User: What surface of the target does this nanobody cover? The target is a bacterial transcriptional antiterminator.

Target sequence: MNTYQPLNCDLYDYLEIACMHGYRLQVELVDGPGFVARALDTHTAASKEEFLVLQTDEGRQDVRLDRLLAITPLDPGASFGRVELAGRVCSI

Starting nanobody: QLQLVESGGGLVQAGGSMRLSCAASGSSRLRAMGWHRQAPGKQRELVAAIARRFTSIDDSVKGRFTISRDNTKNTVYLQMNSLKVEDTAVYYCARRDRGYGRYFYWGQGTQVTVSS

Predicted structure:
């Protein structure tokens, strides 16, 4: 899959807010089974790839943003519902 | 080194308004910032957060508090309206430190006291 990231699509804000709250997320992947994890942080590697850092019961996982299909906060009163990430094309 | 300085707290009567400021220095990258508060005998709680544009407001203060930022001054604001006695707390601004959520950079705090 091409390493094309959503530039200026505001989707990154949802990740930042989730990390600030420490939300538990239902994570949906484009290329695998979904899982539940707590949002810890976002990270930009030297390669310019961007990751969501997650805490699962099995340990920490870093998921490159282009693998995310959707996230859904599970906490009561969360600031947003399900947000689709992979269906959003930020083409110019 | 990142430093956060809160200001704007004080004594206010119930029903009044107050604006808190959180100035950040040393930051080279804008990230989400938040306002937390800690009332006597209670744990610190996140009241509002702001990323680049999206904001989050805790339900207990929704409709009364507004969070905003001025990127030219690297400052985040918390506008508090219709203040209630239960809003009395020390208010801290915070920014996340490196991944895994173990640390926040915290300011020194500013006391907000709402009298009836």
């Amino acid at each position: 899959m091409n390493t094309y990231q959503p530039l200026n699509c505001d989707l990154y804000d949802y990740l930042e807010i989730a990390c600030m709250h420490g939300y538990r997320l239902q994570v949906e992947l484009v290329d695998g089974p979904g899982f539940v994890a707590r949002a810890l942080d976002t990270h930009t590697a030297a390669s310019k790839e961007e990751f969501l850092v997650l805490q699962t019961d099995e340990g920490r996982q870093d998921v490159r943003l282009d693998r995310l299909l959707a996230i859904t906060p599970l906490d009561p009163g969360a600031s947003f519902g399900r947000v689709e990430l992979a269906g959003r094309v930020c083409s110019i | 080194q990142l430093q956060l300085v809160e200001s704007g707290g004080g004594l206010v009567q119930a029903g009044g308004s107050m604006r808190l400021s959180c100035a950040a220095s040393g930051s080279s990258r804008l990230r989400a910032m938040g306002w937390h508060r800690q009332a006597p005998g209670k744990q610190r709680e996140l009241v509002a957060a702001i990323a680049r544009r999206f904001t989050s407001i805790d339900d207990s203060v929704k409709g009364r508090f507004t969070i905003s930022r001025d990127n030219t001054k690297n400052t985040v604001y918390l506008q508090m309206n219709s203040l209630k006695v239960e809003d009395t707390a020390v208010y801290y601004c915070a920014r996340r430190d490196r991944g895994y959520g173990r640390y926040f950079y915290w300011g020194q705090g500013t006391q907000v006291t709402v009298s009836s």

Expert: It covers a helical face and the edge of a nearby strand. On the helical face, the target's acidic Asp10, Asp13 and Glu16 border a less polar patch of Tyr14, Ile17, Cys19, Met20 and His21. The strand contributes Leu40 and Asp41. Numbering is sequential along each chain and follows no antibody scheme. All structures and binding changes here are computed by a model, not measured.

User: What does p.Asp97Lys do in the binder's CDR3?

Expert: The variant is predicted to bind better and becomes the reference, the design that edits are made on and compared with. Both side chains only graze target Asp41, so the benefit may come from putting positive charge in place of negative near an acidic surface. Nearby, binder Arg96 gains a salt bridge to target Glu16, and binder Arg102 gains hydrogen bonds to the Cys19 and Met20 backbone. Hydrogen bonds from binder Ala32 to Glu16 and from Arg96 to Leu40 are lost.

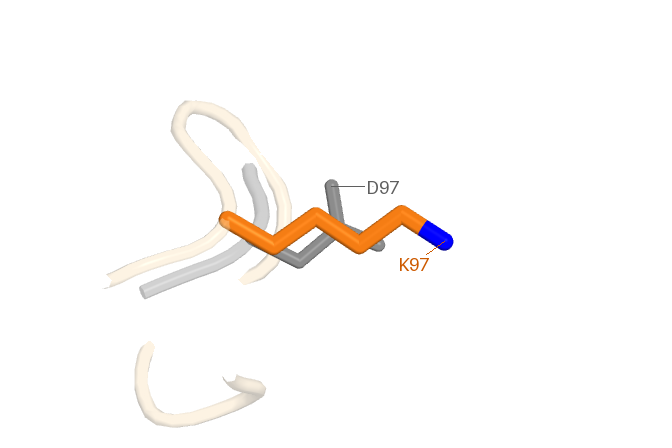
The p.Asp97Lys site, with the old side chain gray and the new one orange; target residues, blue in close-ups, are too distant to appear here. In every panel, a dashed line is a polar contact in that particular model; the description keeps to bonds found in a majority of the models.

User: And p.Arg53His, in CDR2?

Expert: By the model, this design is less likely to bind. Histidine still touches and hydrogen-bonds to target Asp10, but arginine's salt bridge there is gone, as are the backbone hydrogen bonds from binder positions 53 and 54 to target Asp13. A shorter, mostly neutral side chain probably suits this acidic spot less well.

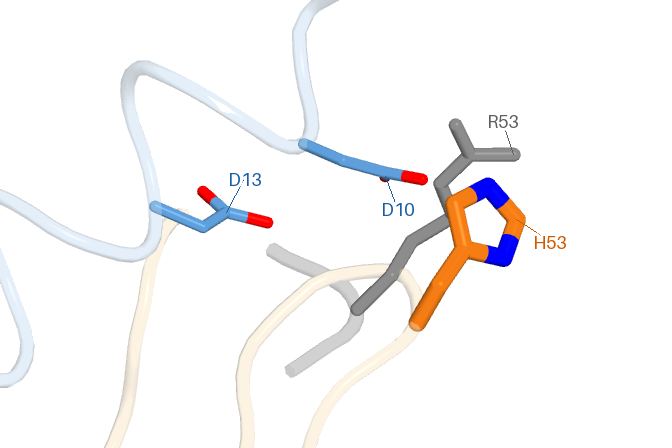
The p.Arg53His edit beside target Asp10 and Asp13.

User: How does p.Gly101Tyr fare in CDR3?

Expert: It is predicted to bind worse. Tyrosine lies against target Asp41, Val53 and Arg60 and hydrogen-bonds to Arg60, but gives up glycine's backbone hydrogen bond to Asp41. Binder Phe54 also loses its hold on target Asp13. The added contacts apparently do not repay those they displace.

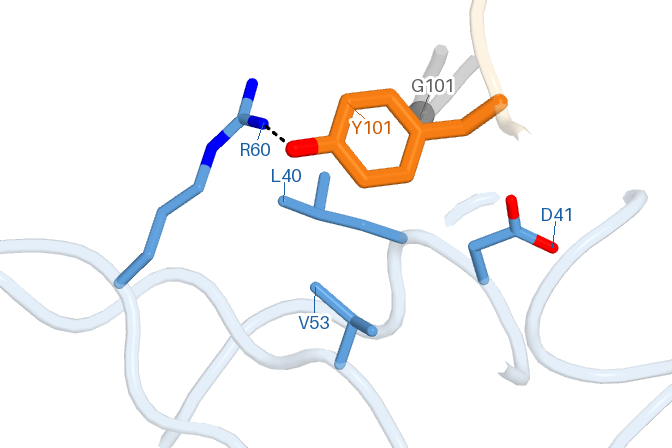
The p.Gly101Tyr edit with target Leu40, Asp41, Val53 and Arg60.

User: What about p.Ser56Thr in CDR2?

Expert: Predicted binding is worse. Threonine keeps serine's hydrogen bond to target His21 and adds contact with His21 and Ser79, yet binder Arg52 loses its contact with target Cys9 and its backbone bond to Asp13. The extra methyl group may nudge the loop out of place.

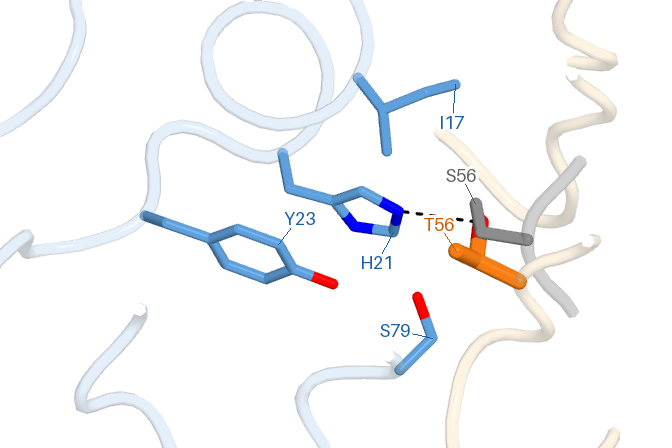
The p.Ser56Thr edit among target Ile17, His21, Tyr23 and Ser79.

User: Suppose the step is p.Gly101Arg?

Expert: The model makes this variant less likely to bind than the reference. The backbone bond to target Asp41 disappears, and arginine finds no lasting partner. The binder shifts, bringing its Arg98 to target Glu50 while its Arg53 and Phe54 lose their backbone bonds to Asp13. Extra positive charge does not seem enough by itself, even on an acidic target.

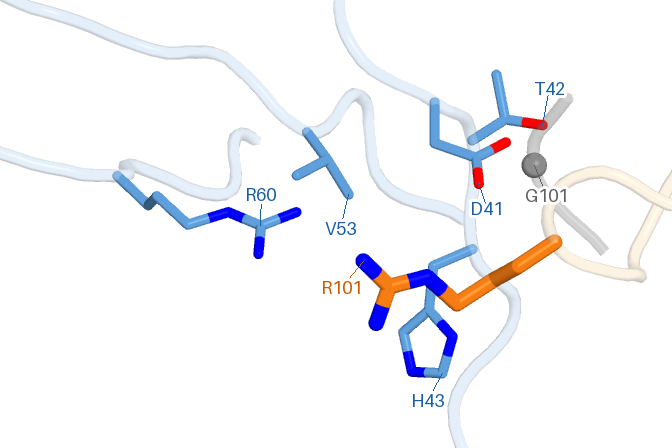
The p.Gly101Arg edit near target Asp41, Thr42, His43 and Arg60, with the old binder laid onto the new pose.

User: What happens with p.Arg96Ser in CDR3?

Expert: It is predicted to bind far worse. Arg96 forms salt bridges with target Glu16 and Asp41 and rests against Cys19 and Met20. With serine, the model cannot place the binder reliably, so there are no new contacts to inspect. Serine is plausibly too small to fill the site, though this step cannot separate lost bulk from lost charge.

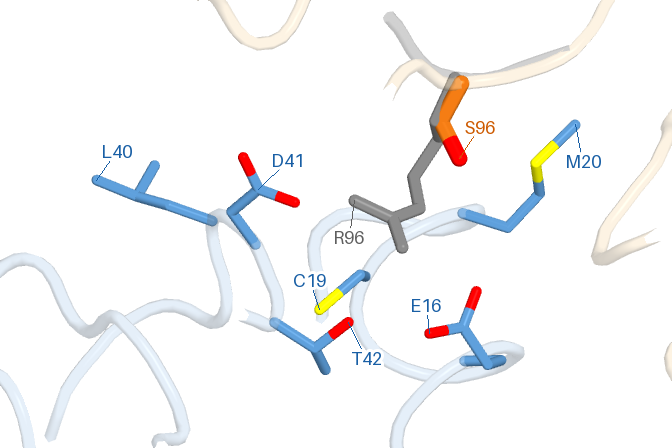
The p.Arg96Ser variant laid onto the earlier pose, near target Glu16, Cys19, Met20 and Asp41.

User: And p.Arg98Lys, in the same loop?

Expert: Predicted binding is about the same, so the reference keeps arginine. Arginine skims target Tyr12, Asp41 and Thr42, while lysine skims Asp41, His43 and Thr44. Such a loosely engaged position seems to accept either long, positive side chain.

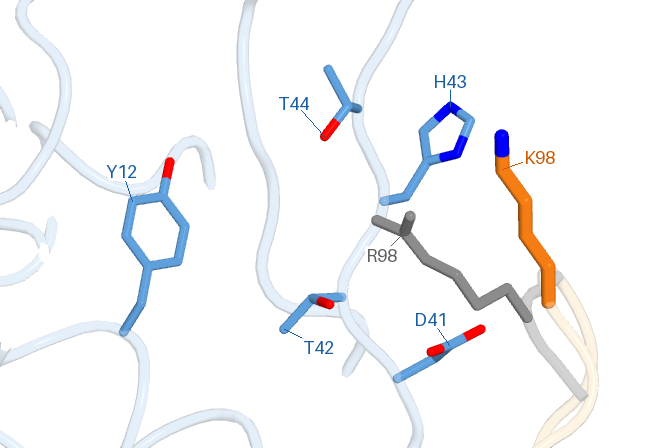
The p.Arg98Lys edit with target Tyr12, Asp41, Thr42, His43 and Thr44.

User: What does p.Gly101Leu do?

Expert: It leaves the design less likely to bind, by the model. Leucine touches target Leu40 but lacks the backbone bond to Asp41, and neighbouring binder Arg102 loses its bonds to Cys19 and Met20. Tyrosine, arginine and leucine all forfeit the Asp41 bond, suggesting that glycine allows a backbone shape or close approach that large side chains hinder.

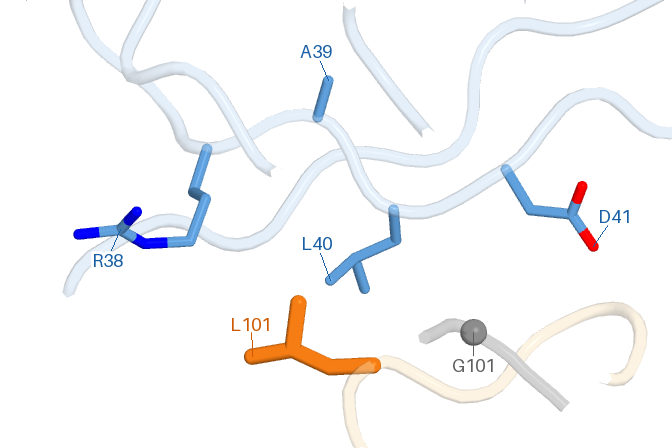
The p.Gly101Leu edit beside target Arg38, Ala39, Leu40 and Asp41.

User: How about p.Arg52Pro in CDR2?

Expert: Binding is predicted to be far worse. Arg52 touches target Cys9, pairs with Asp10 and makes a backbone hydrogen bond to Asp13, whereas the variant has no dependable placement. Proline removes both the charge and the backbone amide hydrogen, and it restricts the loop's shape. Any of these could contribute.

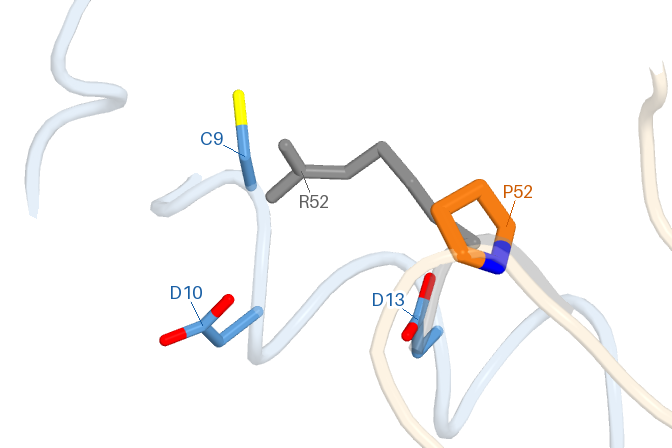
The p.Arg52Pro variant laid onto the earlier pose, with target Cys9, Asp10 and Asp13.

User: What comes of p.Ser56Arg?

Expert: This variant is far less likely to bind, according to the model. Serine hydrogen-bonds to target His21, but with arginine no trustworthy arrangement of the complex emerges. Taken with the threonine result, this suggests there is little room for more than serine.

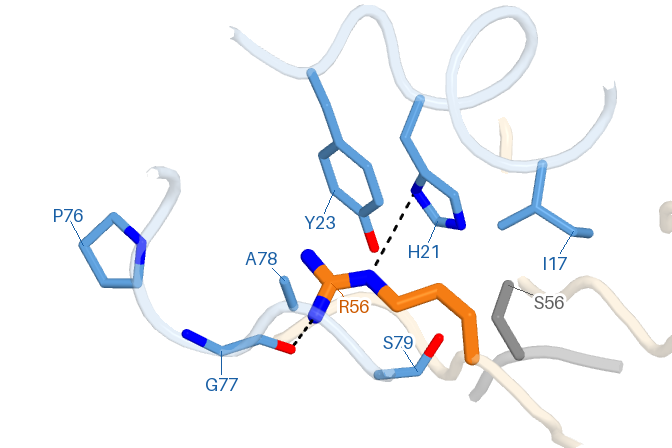
The p.Ser56Arg edit with target Ile17, His21, Tyr23 and Pro76 through Ser79.

User: And p.Arg96Leu?

Expert: It is predicted to bind better, and Leu96 joins Lys97 in the reference. Leucine gives up the salt bridges to target Glu16 and Asp41 but stays against Cys19 and Met20. In the binder's CDR1, Arg31 gains a salt bridge to Asp41, while Ala32 recovers its backbone bond to Glu16 and touches Met20. Set beside serine, this implies that position 96 needs nonpolar bulk more than charge, something arginine's hydrocarbon stem can also supply.

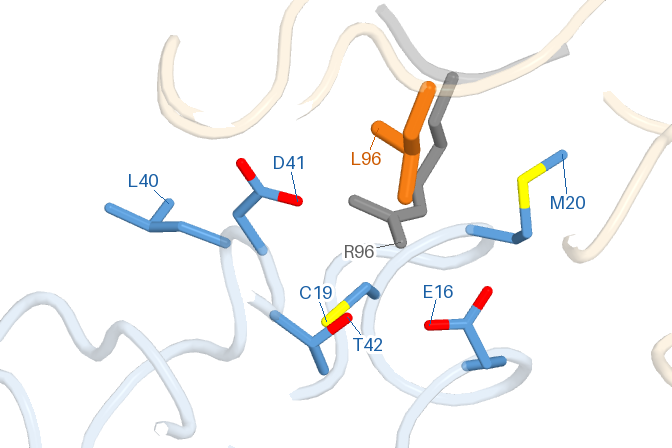
The p.Arg96Leu edit among target Glu16, Cys19, Met20 and Asp41.

User: What is the effect of p.Phe54Leu in CDR2?

Expert: The design is more likely to bind, by the model, so this edit is carried into the reference. Leucine retains the backbone bond to target Asp13 and nestles against Asp13, Tyr14 and Ile17, without phenylalanine's reach to Ser79 and Phe80. The contacts alone do not explain the gain, though the smaller side chain may fit with less strain.

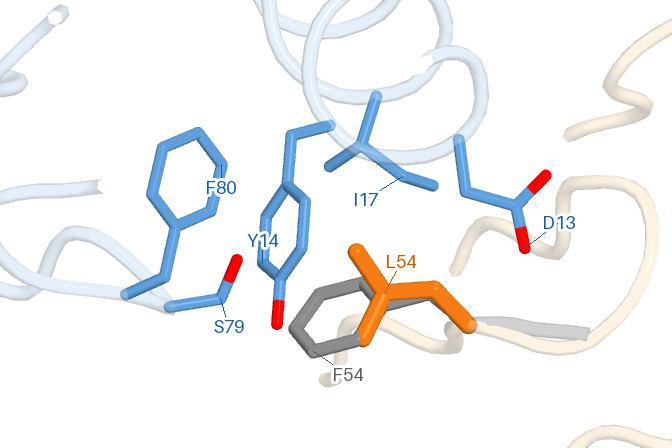
The p.Phe54Leu edit with target Asp13, Tyr14, Ile17, Ser79 and Phe80.

User: How does p.Arg53Lys compare?

Expert: The prediction is essentially unchanged, and Arg53 stays. Lysine preserves both the salt bridge to target Asp10 and the backbone bond to Asp13. Given the histidine result, a flexible, positive side chain appears to be what matters here.

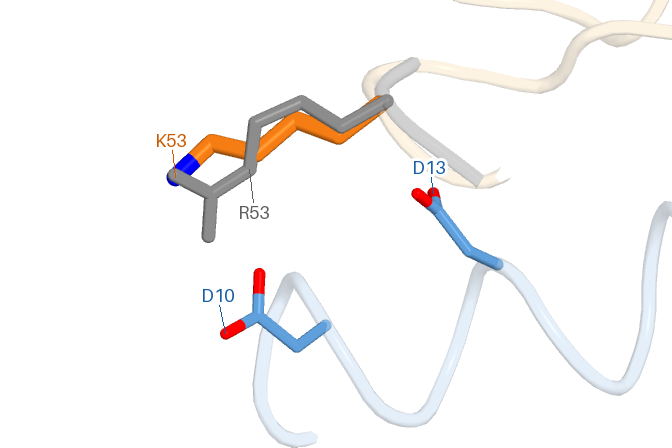
The p.Arg53Lys edit beside target Asp10 and Asp13.

User: What about p.Ala32His in CDR1?

Expert: The model predicts far worse binding. Alanine sits against target Glu16 and Met20 and makes a backbone hydrogen bond to Glu16. Histidine still touches Glu16 but loses that bond and the Met20 contact, and binder Leu54 comes away from target Ile17. The ring probably props the binder away from the helix.

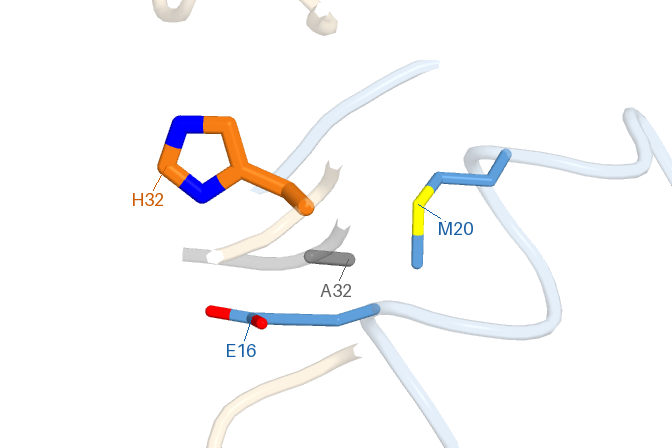
The p.Ala32His edit beside target Glu16 and Met20.

User: And p.Tyr100Trp in CDR3?

Expert: By the model, it is about as likely to bind as the reference, which keeps tyrosine. Both residues hydrogen-bond to target Asp41 through the backbone, which may be why the choice of ring matters little.

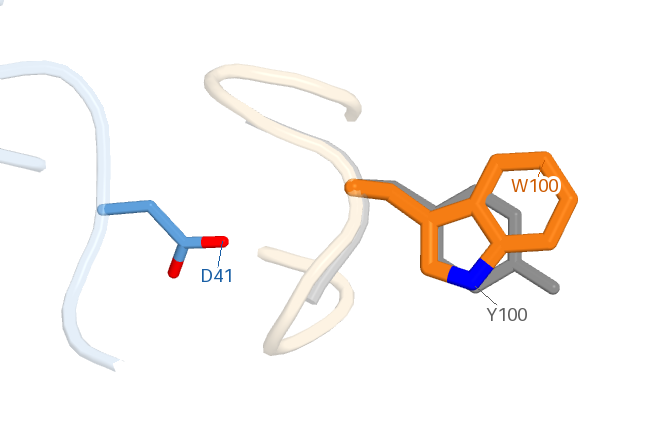
The p.Tyr100Trp edit next to target Asp41.

User: What does p.Met33Leu do in CDR1?

Expert: Predicted binding holds roughly level, and Met33 remains. Either side chain only brushes target Met20. Binder Arg31 gains contact with target Glu16 while binder Ala49 loses contact with Met20, with no clear net effect.

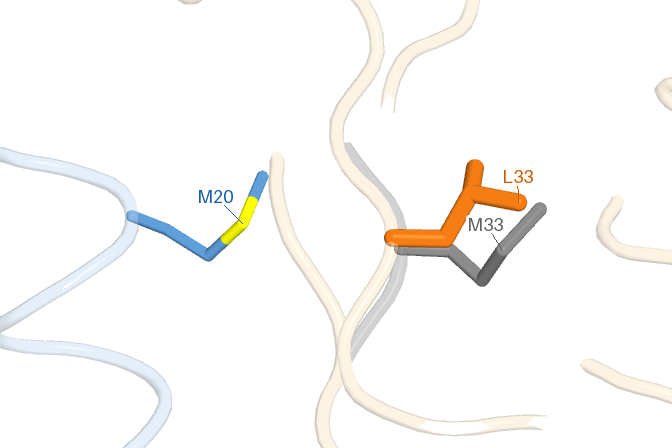
The p.Met33Leu edit next to target Met20.

User: How does p.Gly99Asn fare in CDR3?

Expert: It is predicted to bind about equally well, and the edit is not kept. Asparagine makes only glancing contact with target Asp41, and the backbone bonds from binder positions 99 and 100 to that residue are lost. The contacts do not explain why this costs so little.

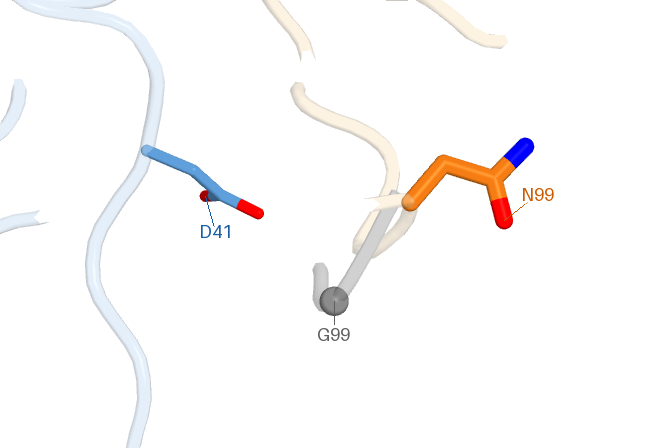
The p.Gly99Asn edit next to target Asp41.

User: Which design is best overall?

Expert: The one carrying p.Phe54Leu, p.Arg96Leu and p.Asp97Lys. It is predicted to bind far better than the start, and its interface is modelled with confidence.

Its sequence: QLQLVESGGGLVQAGGSMRLSCAASGSSRLRAMGWHRQAPGKQRELVAAIARRLTSIDDSVKGRFTISRDNTKNTVYLQMNSLKVEDTAVYYCARLKRGYGRYFYWGQGTQVTVSS

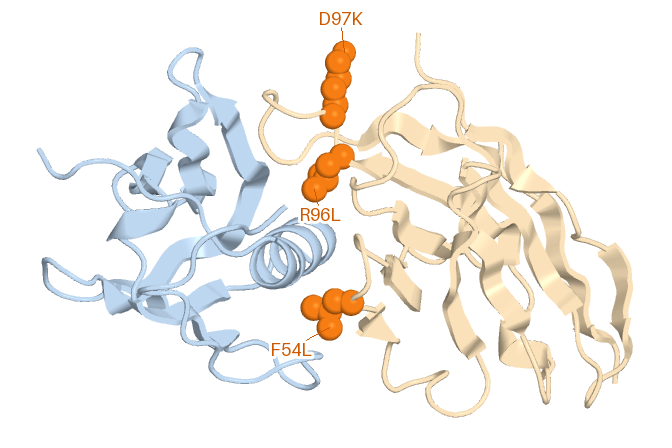
The whole final complex, with the target pale blue, the binder pale orange and the side chains that differ from the start as orange spheres.

User: So what does this target want from a binder?

Expert: The predictions favor nonpolar cover for the helix, with positive charge at its acidic end. Binder Leu54 covers target Tyr14 and Ile17, and binder Leu96 covers Cys19 and Met20. The binder's Leu46, Ala49 and Phe104 also surround Met20, though no step tests them. Binder Arg52 and Arg53 pair with target Asp10, with lysine serving equally at 53, and the backbone from 52 to 54 holds Asp13. Lysine is favored over aspartate at binder position 97.

Where the binder approaches closely, the predictions favor small residues: Ala32 against target Glu16, Ser56 against His21 and Gly101 near Asp41. Binder positions 33, 98, 99 and 100 tolerate the substitutions tried. The predictions argue against added bulk at 32, 56 or 101, proline at 52, histidine at 53, and a small polar side chain such as serine at 96.